# Mutating an antibody Fv against a BtpA/SgcQ family protein

The target is a BtpA/SgcQ family protein from an unclassified Vulcanisaeta.

Target sequence: MPTLKFRDDRPTLIGVVHLPPLPGSIRYGGLDISTIVDFAVRNARVLDEAGFDAVILENYHDYPFRARVREPETIASMAIIAREVVRSVNIPVGINLLRNSGPEAAAIAAVLVHPSLGLTPTAKP

Starting Fv, with heavy chain (HC) and light chain (LC) each numbered sequentially: VH: QVQLLESGGGLVQPGRSLRLSCAASGFNLAFRILHWVRQPPGKGLEWVSGSYPDDDKTVYADSVKGRFTISRDSAKNSLHLQMNSLRVEDTALYYCAKGFRHRTDDDRWLERLAIWGQGTMVTVSS VL: AIRMTQSPSSLSASVGDRVTITCRASQSISNYLNWYQQKPGKAPNLLIYAASTLQSGVPSRFSGSGSGTDFTLTISSLQPEDFATYYCQQSYDLPFTFGGGTKVEIK

Modelled complex:
Amino acid sequence: MPTLKFRDDRPTLIGVVHLPPLPGSIRYGGLDISTIVDFAVRNARVLDEAGFDAVILENYHDYPFRARVREPETIASMAIIAREVVRSVNIPVGINLLRNSGPEAAAIAAVLVHPSLGLTPTAKP
Amino acid sequence: QVQLLESGGGLVQPGRSLRLSCAASGFNLAFRILHWVRQPPGKGLEWVSGSYPDDDKTVYADSVKGRFTISRDSAKNSLHLQMNSLRVEDTALYYCAKGFRHRTDDDRWLERLAIWGQGTMVTVSS
Amino acid sequence: AIRMTQSPSSLSASVGDRVTITCRASQSISNYLNWYQQKPGKAPNLLIYAASTLQSGVPSRFSGSGSGTDFTLTISSLQPEDFATYYCQQSYDLPFTFGGGTKVEIK
């Protein structure tokens, strides 16, 4: 199995794609999932071509965040988007699902998928 | 900034050897797709060789197979082309290019060459 | 190897003209076709991939169409900086092969 490695002799560059509001989120305005996929793919390809070492997809525009990050629609939407991005770039792809739990800090769940290495589960805070 | 810089070209006699280098900067060439593409003076583009991360796969055009060897140097972050038994028809500007691929609905790869060096000139002449 | 036939081999056009370049593959290559622009003394520059997908940073006056064996690059309104040679390239099978090029000259 190939091992995910980054070089020690230069800073690791991680790019972030801030997705439009997703289905199941408060700010969702009805943008179809295929349009969100196209946006994510286009931006991830630009980052890959610019020499970034990995890209992370993030539901930043779902703010304000709630426990709705656990909503089946939002989770399924992220999975669909991530699958298409993984198929479209040649660098590892991660997922950050942001949520805000009131006085609690936003919880971040990230899943890192490398085209050659498969899915890597993330630790929860 | 992603850049590729070729070197090692020159004037050589038929039957001799040259080794081309392509220094990569702004990215780690491990797990990346890299190619050599050549262009004879005043003529079109011809793909020469490719290096793929999949099981260290190397591929060659029929015109160079058995004479040219593509390789990587991880320590120097560079791609190389060892060119043996050179012929007059190998005279060309040799480009290094970075490939990017995506999976298609046909379960195939579509590859594009989005990053190119400026090339190094190889002249094979008596 | 898949042969790529480009036409015309050269053309002259005025600024503002609509320019069309064609590329034909010797077998079906689905949409596995890329277009490159090359200016004198410079490396090729990717314009379009997957027959119709515009590369980031490429002006919208460039477009590509086709599938199977017949493909077209269109420049909707030719600009002075579009003087160059254009190459199609199939990405269906190795060895990758290029068309012979189309030189676009400004009148």

All structures and binding outcomes described here come from computational prediction, and none has been measured.

## Step 1: HC Phe27Glu + HC Arg112Asp

Q: What happens when CDR-H1 and CDR-H3 each receive an acidic side chain?

A: Predicted binding is far weaker, and the starting design remains the reference. HC Phe27 only grazes target Arg10 and Gly51, while HC Arg112 forms a salt bridge with target Glu49 despite lying near target Arg45. The variant cannot be placed reliably. An aspartate facing that glutamate may be repelled, though this pair does not isolate either mutation.

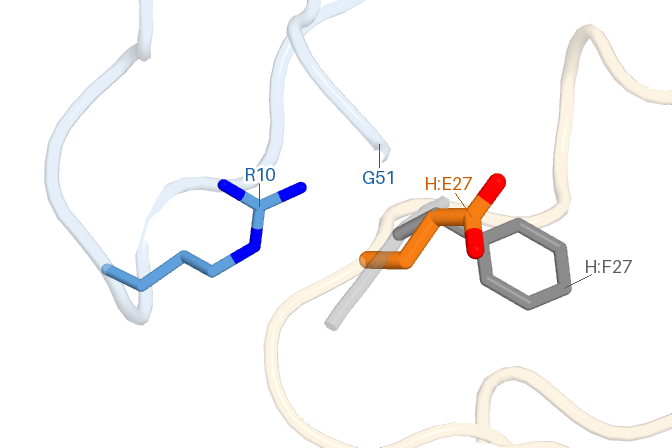
HC Phe27Glu near target Arg10 and Gly51, with the old side chain gray, the new one orange and target residues blue. Dashes in these pictures mark polar contacts in a single prediction; only those that persist from model to model count as bonds in the text.

## Step 2: HC Asn28Phe + HC Asp105Ser

Q: How does an added ring in CDR-H1 fare alongside one fewer charge in CDR-H3?

A: The pair greatly underperforms in silico and is dropped. In the reference, HC Asn28 rests against target Arg7, and HC Asp105 just reaches target Arg87. Phenylalanine may be too bulky or nonpolar to replace the small amide, but there is no dependable model of the new complex to confirm this.

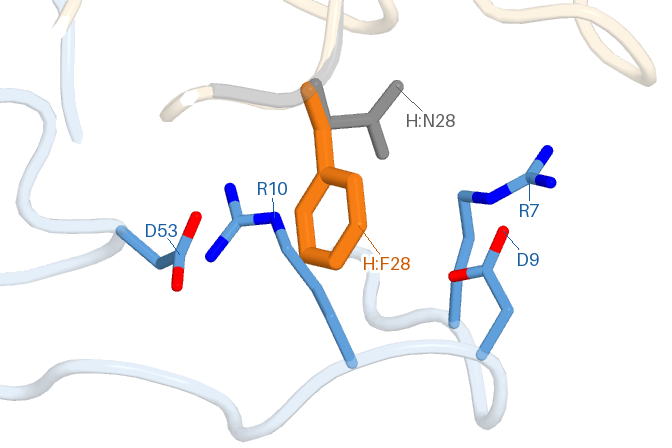
HC Asn28Phe with target Arg7, Asp9, Arg10 and Asp53.

## Step 3: HC Gly26Tyr + LC Ser56Tyr

Q: What if tyrosines replace small residues in CDR-H1 and CDR-L2?

A: Predicted binding is improved, and this variant becomes the reference. LC Ser56 only brushes target Val46, whereas the tyrosine lies against it. HC Tyr26, like the glycine, stays at the fringe of target Arg10 and Gly51. Covering the hydrophobic valine is a plausible source of the gain, although neither mutation is tested alone.

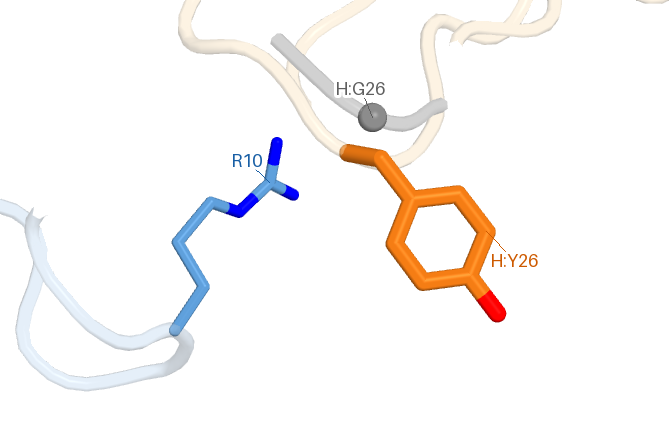
HC Gly26Tyr beside target Arg10.

## Step 4: HC Asn28Gln + LC Tyr56Gln

Q: How does glutamine serve at these CDR-H1 and CDR-L2 positions?

A: Predicted binding is reduced, so the reference stands. HC Gln28 keeps the contact with target Arg7 and also reaches Arg10, and LC Gln56 still meets target Val46. Elsewhere, HC Arg32 gains a hydrogen bond to the backbone of target Phe52, while HC His102 stops packing against target Arg45. That loss, or a more polar cover for the valine, may outweigh the additions.

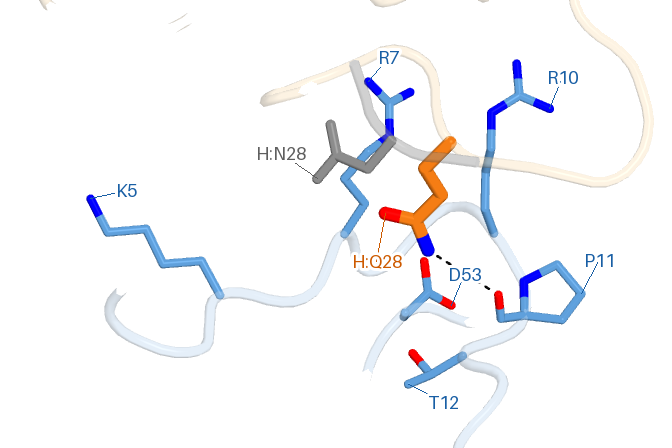
HC Asn28Gln among target residues including Lys5, Arg7 and Arg10.

## Step 5: HC Phe100Met + HC Arg101Leu

Q: What comes of making two neighbors in CDR-H3 aliphatic?

A: The predicted effect is strongly negative, and neither mutation is kept. HC Phe100 lies against target Asp48 and Glu49, and the backbone of HC Arg101 hydrogen-bonds to target Asn90. The variant has no trustworthy bound arrangement. Leucine could in principle keep a backbone bond, so the missing flat ring is a reasonable suspect, though the lost charge may also matter.

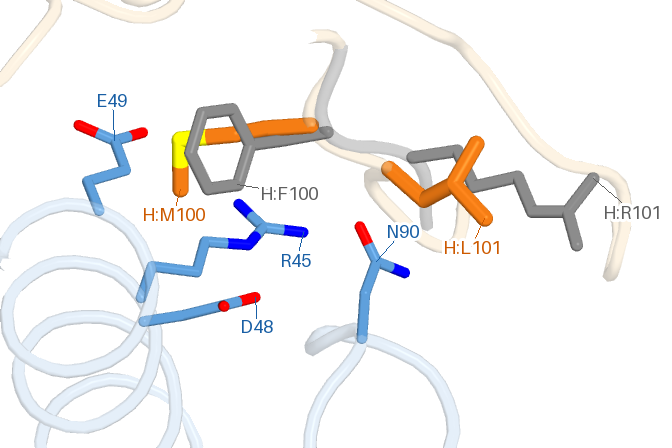
HC Phe100Met + HC Arg101Leu overlaid on the earlier design's pose, with target Arg45, Asp48, Glu49 and Asn90.

## Step 6: HC Thr104Asp + HC Arg112Lys

Q: Suppose CDR-H3 gains an acid and trades one basic residue for another. What follows?

A: This is predicted to weaken binding sharply, leaving the reference in place. The backbone of HC Thr104 bonds to target Arg87, and HC Arg112 pairs with target Glu49. The new contacts are too uncertain to read. Lysine keeps the charge but may miss arginine's hydrogen-bonding geometry, or the aspartate may disturb a loop that already has three in a row.

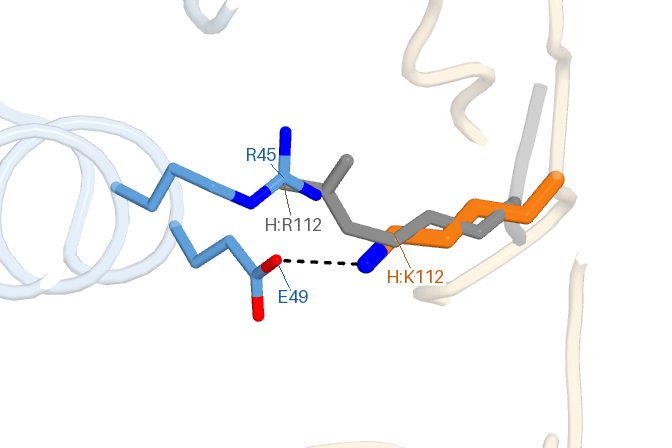
HC Arg112Lys with target Arg45 and Glu49.

## Step 7: HC His102Phe + HC Asp107Gly

Q: How does CDR-H3 respond to a different ring and a glycine?

A: Predicted binding is much reduced, and the pair is set aside. HC His102 hydrogen-bonds to target Arg45 and nestles against it and Ser88, while HC Asp107 has no lasting target contact. No reliable complex emerges. Phenylalanine's ring cannot make the histidine's bond, and glycine may loosen the loop, so either could contribute.

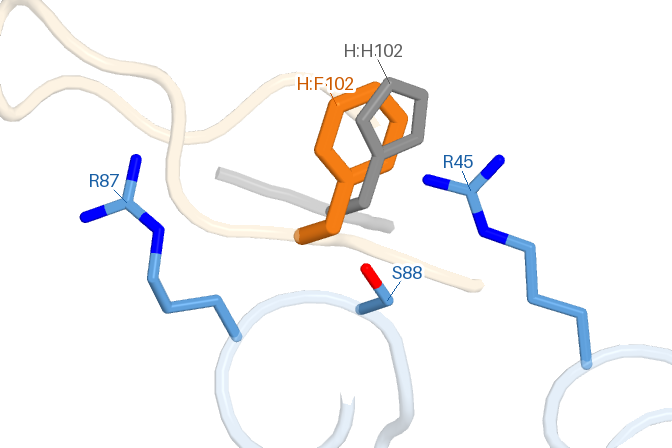
HC His102Phe with target Arg45, Arg87 and Ser88.

## Step 8: HC Phe27Glu + HC Phe31Gln

Q: What happens when both phenylalanines of CDR-H1 become polar residues?

A: The variant outperforms the reference in silico and takes its place. HC position 27 exchanges a backbone hydrogen bond to target Arg10 for packing against target Gly51. HC position 31 goes from leaning on target Lys5 to hydrogen-bonding with the backbone of target Asp53, a job that suits an amide.

HC Arg32 also gains a salt bridge with target Asp48 and bonds to the backbones of Asp48 and Phe52, while HC Val2 leaves target Ala50. This polar network may explain the gain. Since HC Phe27Glu is tolerated here, HC Arg112Asp becomes the likelier cause of the loss in step 1, although the backgrounds differ.

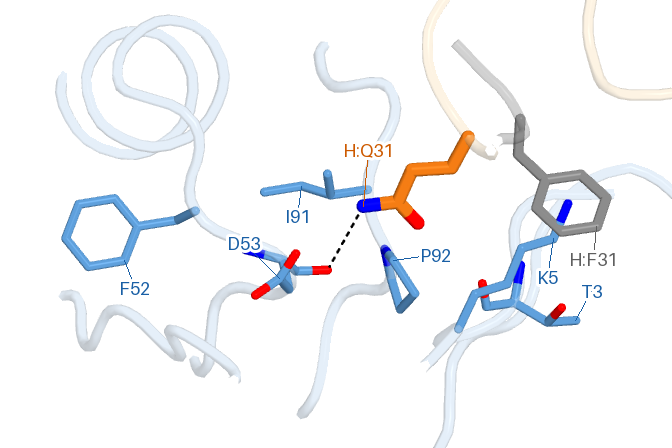
HC Phe31Gln among target residues including Lys5, Phe52 and Asp53.

## Step 9: HC Gln31Tyr + HC Phe100Glu

Q: What if CDR-H1 takes a ring while CDR-H3 exchanges one for an acid?

A: Predicted binding is much weaker, so neither mutation carries forward. HC Gln31 bonds to the backbone of target Asp53, and HC Phe100 covers target Asp48 and Glu49. The variant's placement is unresolved. A glutamate beside two acids would probably be repelled, and tyrosine may not reproduce the amide's bond.

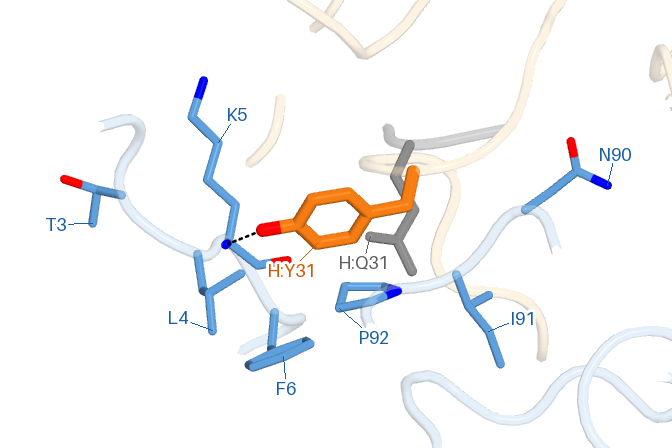
HC Gln31Tyr among target residues including Thr3, Lys5 and Pro92.

## Step 10: HC Glu27Tyr + HC Thr104Gln

Q: How do larger, uncharged side chains fare at these CDR-H1 and CDR-H3 sites?

A: The predicted effect is negative, and the reference is retained. HC Tyr27 meets target Gly51 as the glutamate does, but HC Gln104 loses the backbone bond to target Arg87 and hardly contacts it. HC Arg32 gives up both its links to target Asp48 for a salt bridge with target Asp53, and HC Asp106 gains one with target Arg87. The new charge pairs apparently do not repay what is lost.

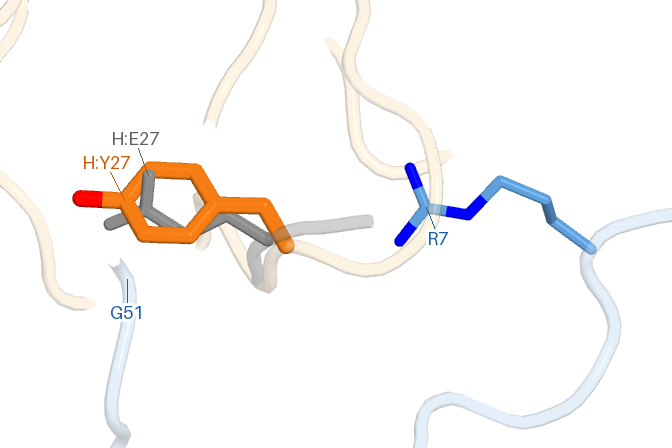
HC Glu27Tyr with target Arg7 and Gly51.

## Step 11: HC Arg101Gly + LC Tyr49Ile

Q: What results from a glycine in CDR-H3 and an isoleucine in the LC framework?

A: Together they are predicted to weaken binding greatly and are discarded. HC Arg101 bonds through its backbone to target Asn90, while LC Tyr49 both packs against and hydrogen-bonds to target Arg45. The variant settles into no convincing position. Isoleucine offers neither ring nor hydroxyl to that arginine, and glycine may make CDR-H3 too flexible.

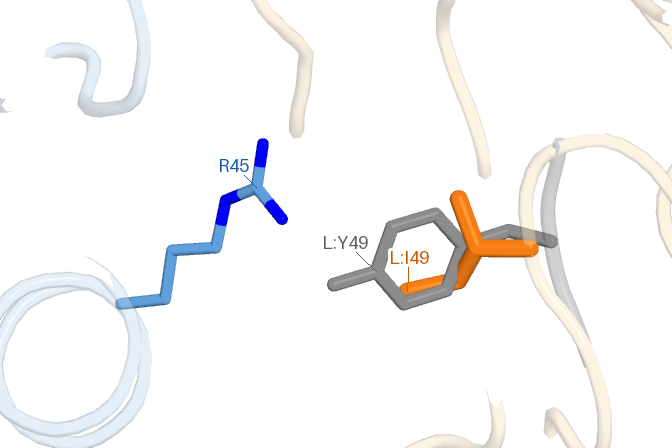
LC Tyr49Ile overlaid on the earlier design's pose, beside target Arg45.

## Step 12: HC Asn28Ala + HC Phe100Arg

Q: What does trimming a CDR-H1 side chain do when CDR-H3 also gains a positive charge?

A: The variant underperforms in silico by a wide margin, and the reference holds. HC Asn28 bonds to the backbone of target Lys5 and rests on Arg7, and alanine cannot supply that bond. Arginine might seem suited to target Asp48 and Glu49, yet no credible complex forms. Every replacement of HC Phe100 has fared poorly, which suggests its packing matters, though each came with a second mutation.

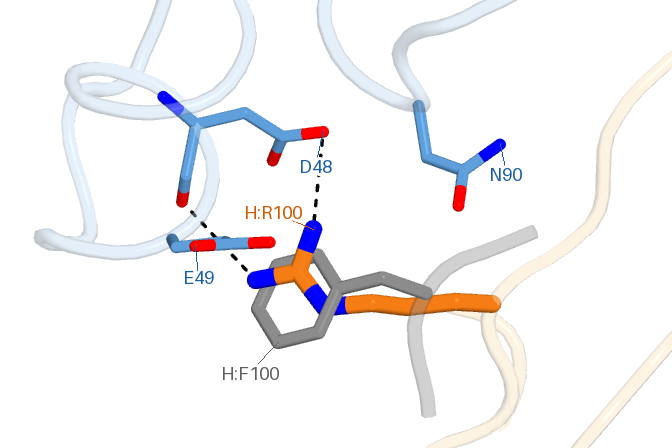
HC Phe100Arg with target Asp48, Glu49 and Asn90.

## Step 13: HC His102Glu + HC Ala114Asn

Q: How does CDR-H3 fare with a new acid and a new amide?

A: Predicted binding is sharply reduced, and the pair is not adopted. HC Glu102 replaces histidine's hydrogen bond and packing at target Arg45 with a salt bridge, and still touches target Ser88. HC Asn114 only skims target Glu49, where alanine sits snugly.

HC Ala30 gains contact with target Lys5, and HC Arg103 and Asp105 add polar links to target Arg87, but HC Ser74 loses its backbone bond to target Arg7. Close fit seems to count for more here than extra salt bridges.

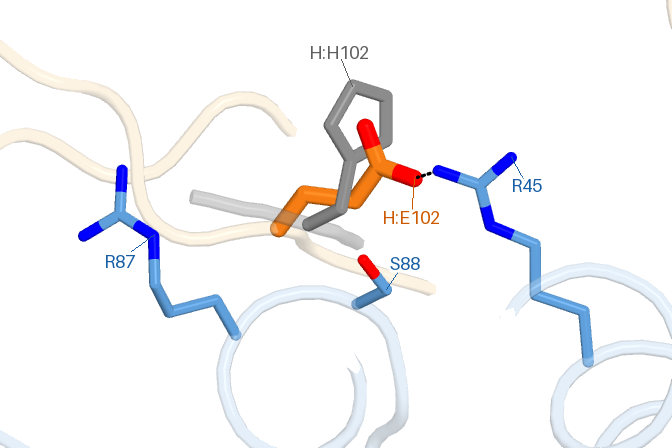
HC His102Glu with target Arg45, Arg87 and Ser88.

## Step 14: HC Thr104Ser + HC Arg112Thr

Q: What if two CDR-H3 residues give way to smaller hydroxyl-bearing ones?

A: The predicted effect is large and negative, so the reference stays. HC Ser104 preserves the backbone bond to target Arg87. HC Thr112 removes the like-charge encounter with target Arg45, which it scarcely reaches, but also the salt bridge with target Glu49. HC Lys98 gains a bond to that glutamate's backbone, while HC Ser74 loses its bond to target Arg7. The missing salt bridge is a likely cost.

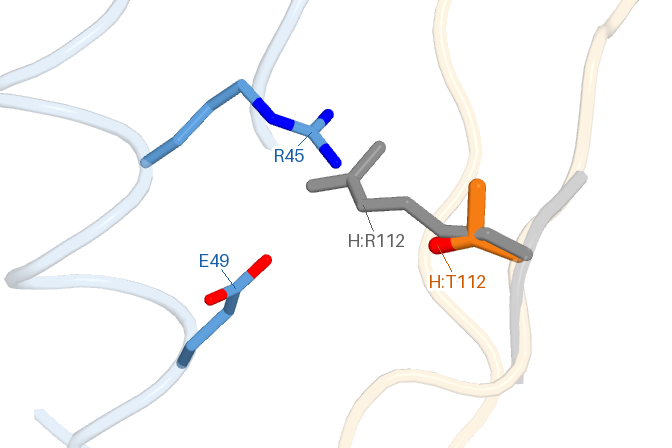
HC Arg112Thr with target Arg45 and Glu49.

## The resulting design

The best design overall comes from step 8, with stronger predicted binding than the start and a confidently modelled interface. It carries HC Gly26Tyr + HC Phe27Glu + HC Phe31Gln + LC Ser56Tyr.

Final sequence: VH: QVQLLESGGGLVQPGRSLRLSCAASYENLAQRILHWVRQPPGKGLEWVSGSYPDDDKTVYADSVKGRFTISRDSAKNSLHLQMNSLRVEDTALYYCAKGFRHRTDDDRWLERLAIWGQGTMVTVSS VL: AIRMTQSPSSLSASVGDRVTITCRASQSISNYLNWYQQKPGKAPNLLIYAASTLQYGVPSRFSGSGSGTDFTLTISSLQPEDFATYYCQQSYDLPFTFGGGTKVEIK

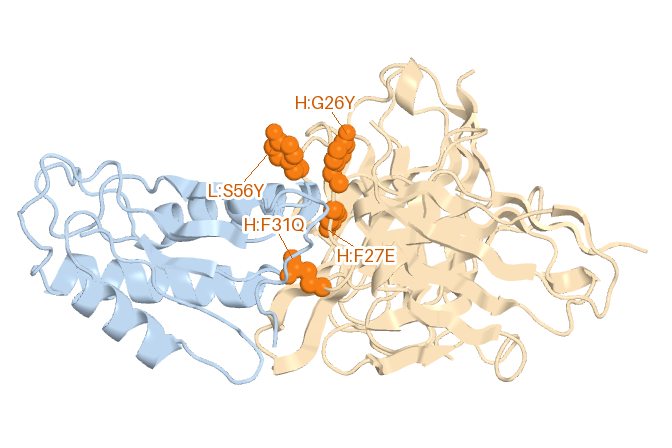
The whole final complex, with the target pale blue, the binder pale orange and side chains that differ from the start as orange spheres.

## What this target wants from a binder

Along the target helix bearing Arg45, Val46, Asp48 and Glu49, the predictions favor rings and well-placed polar groups: HC Phe100 and LC Tyr56 for packing, HC His102 and LC Tyr49 for packing plus hydrogen bonds, and HC Arg112, LC Gln55 and the small HC Ala114 around target Glu49.

In CDR-H1 they favor the amides of HC Asn28 and Gln31, which bond to the target's backbone, and HC Arg32 paired with target Asp48. The binder's own backbone holds target Arg87 and Asn90 through CDR-H3, and target Arg7 and Arg10 through the HC framework.

The predictions argue against replacing HC Asn28, Phe100, His102 or Arg112, adding glycine to CDR-H3, or trading close packing for extra charge pairs. Because all mutations come in pairs, each single-position preference remains an inference.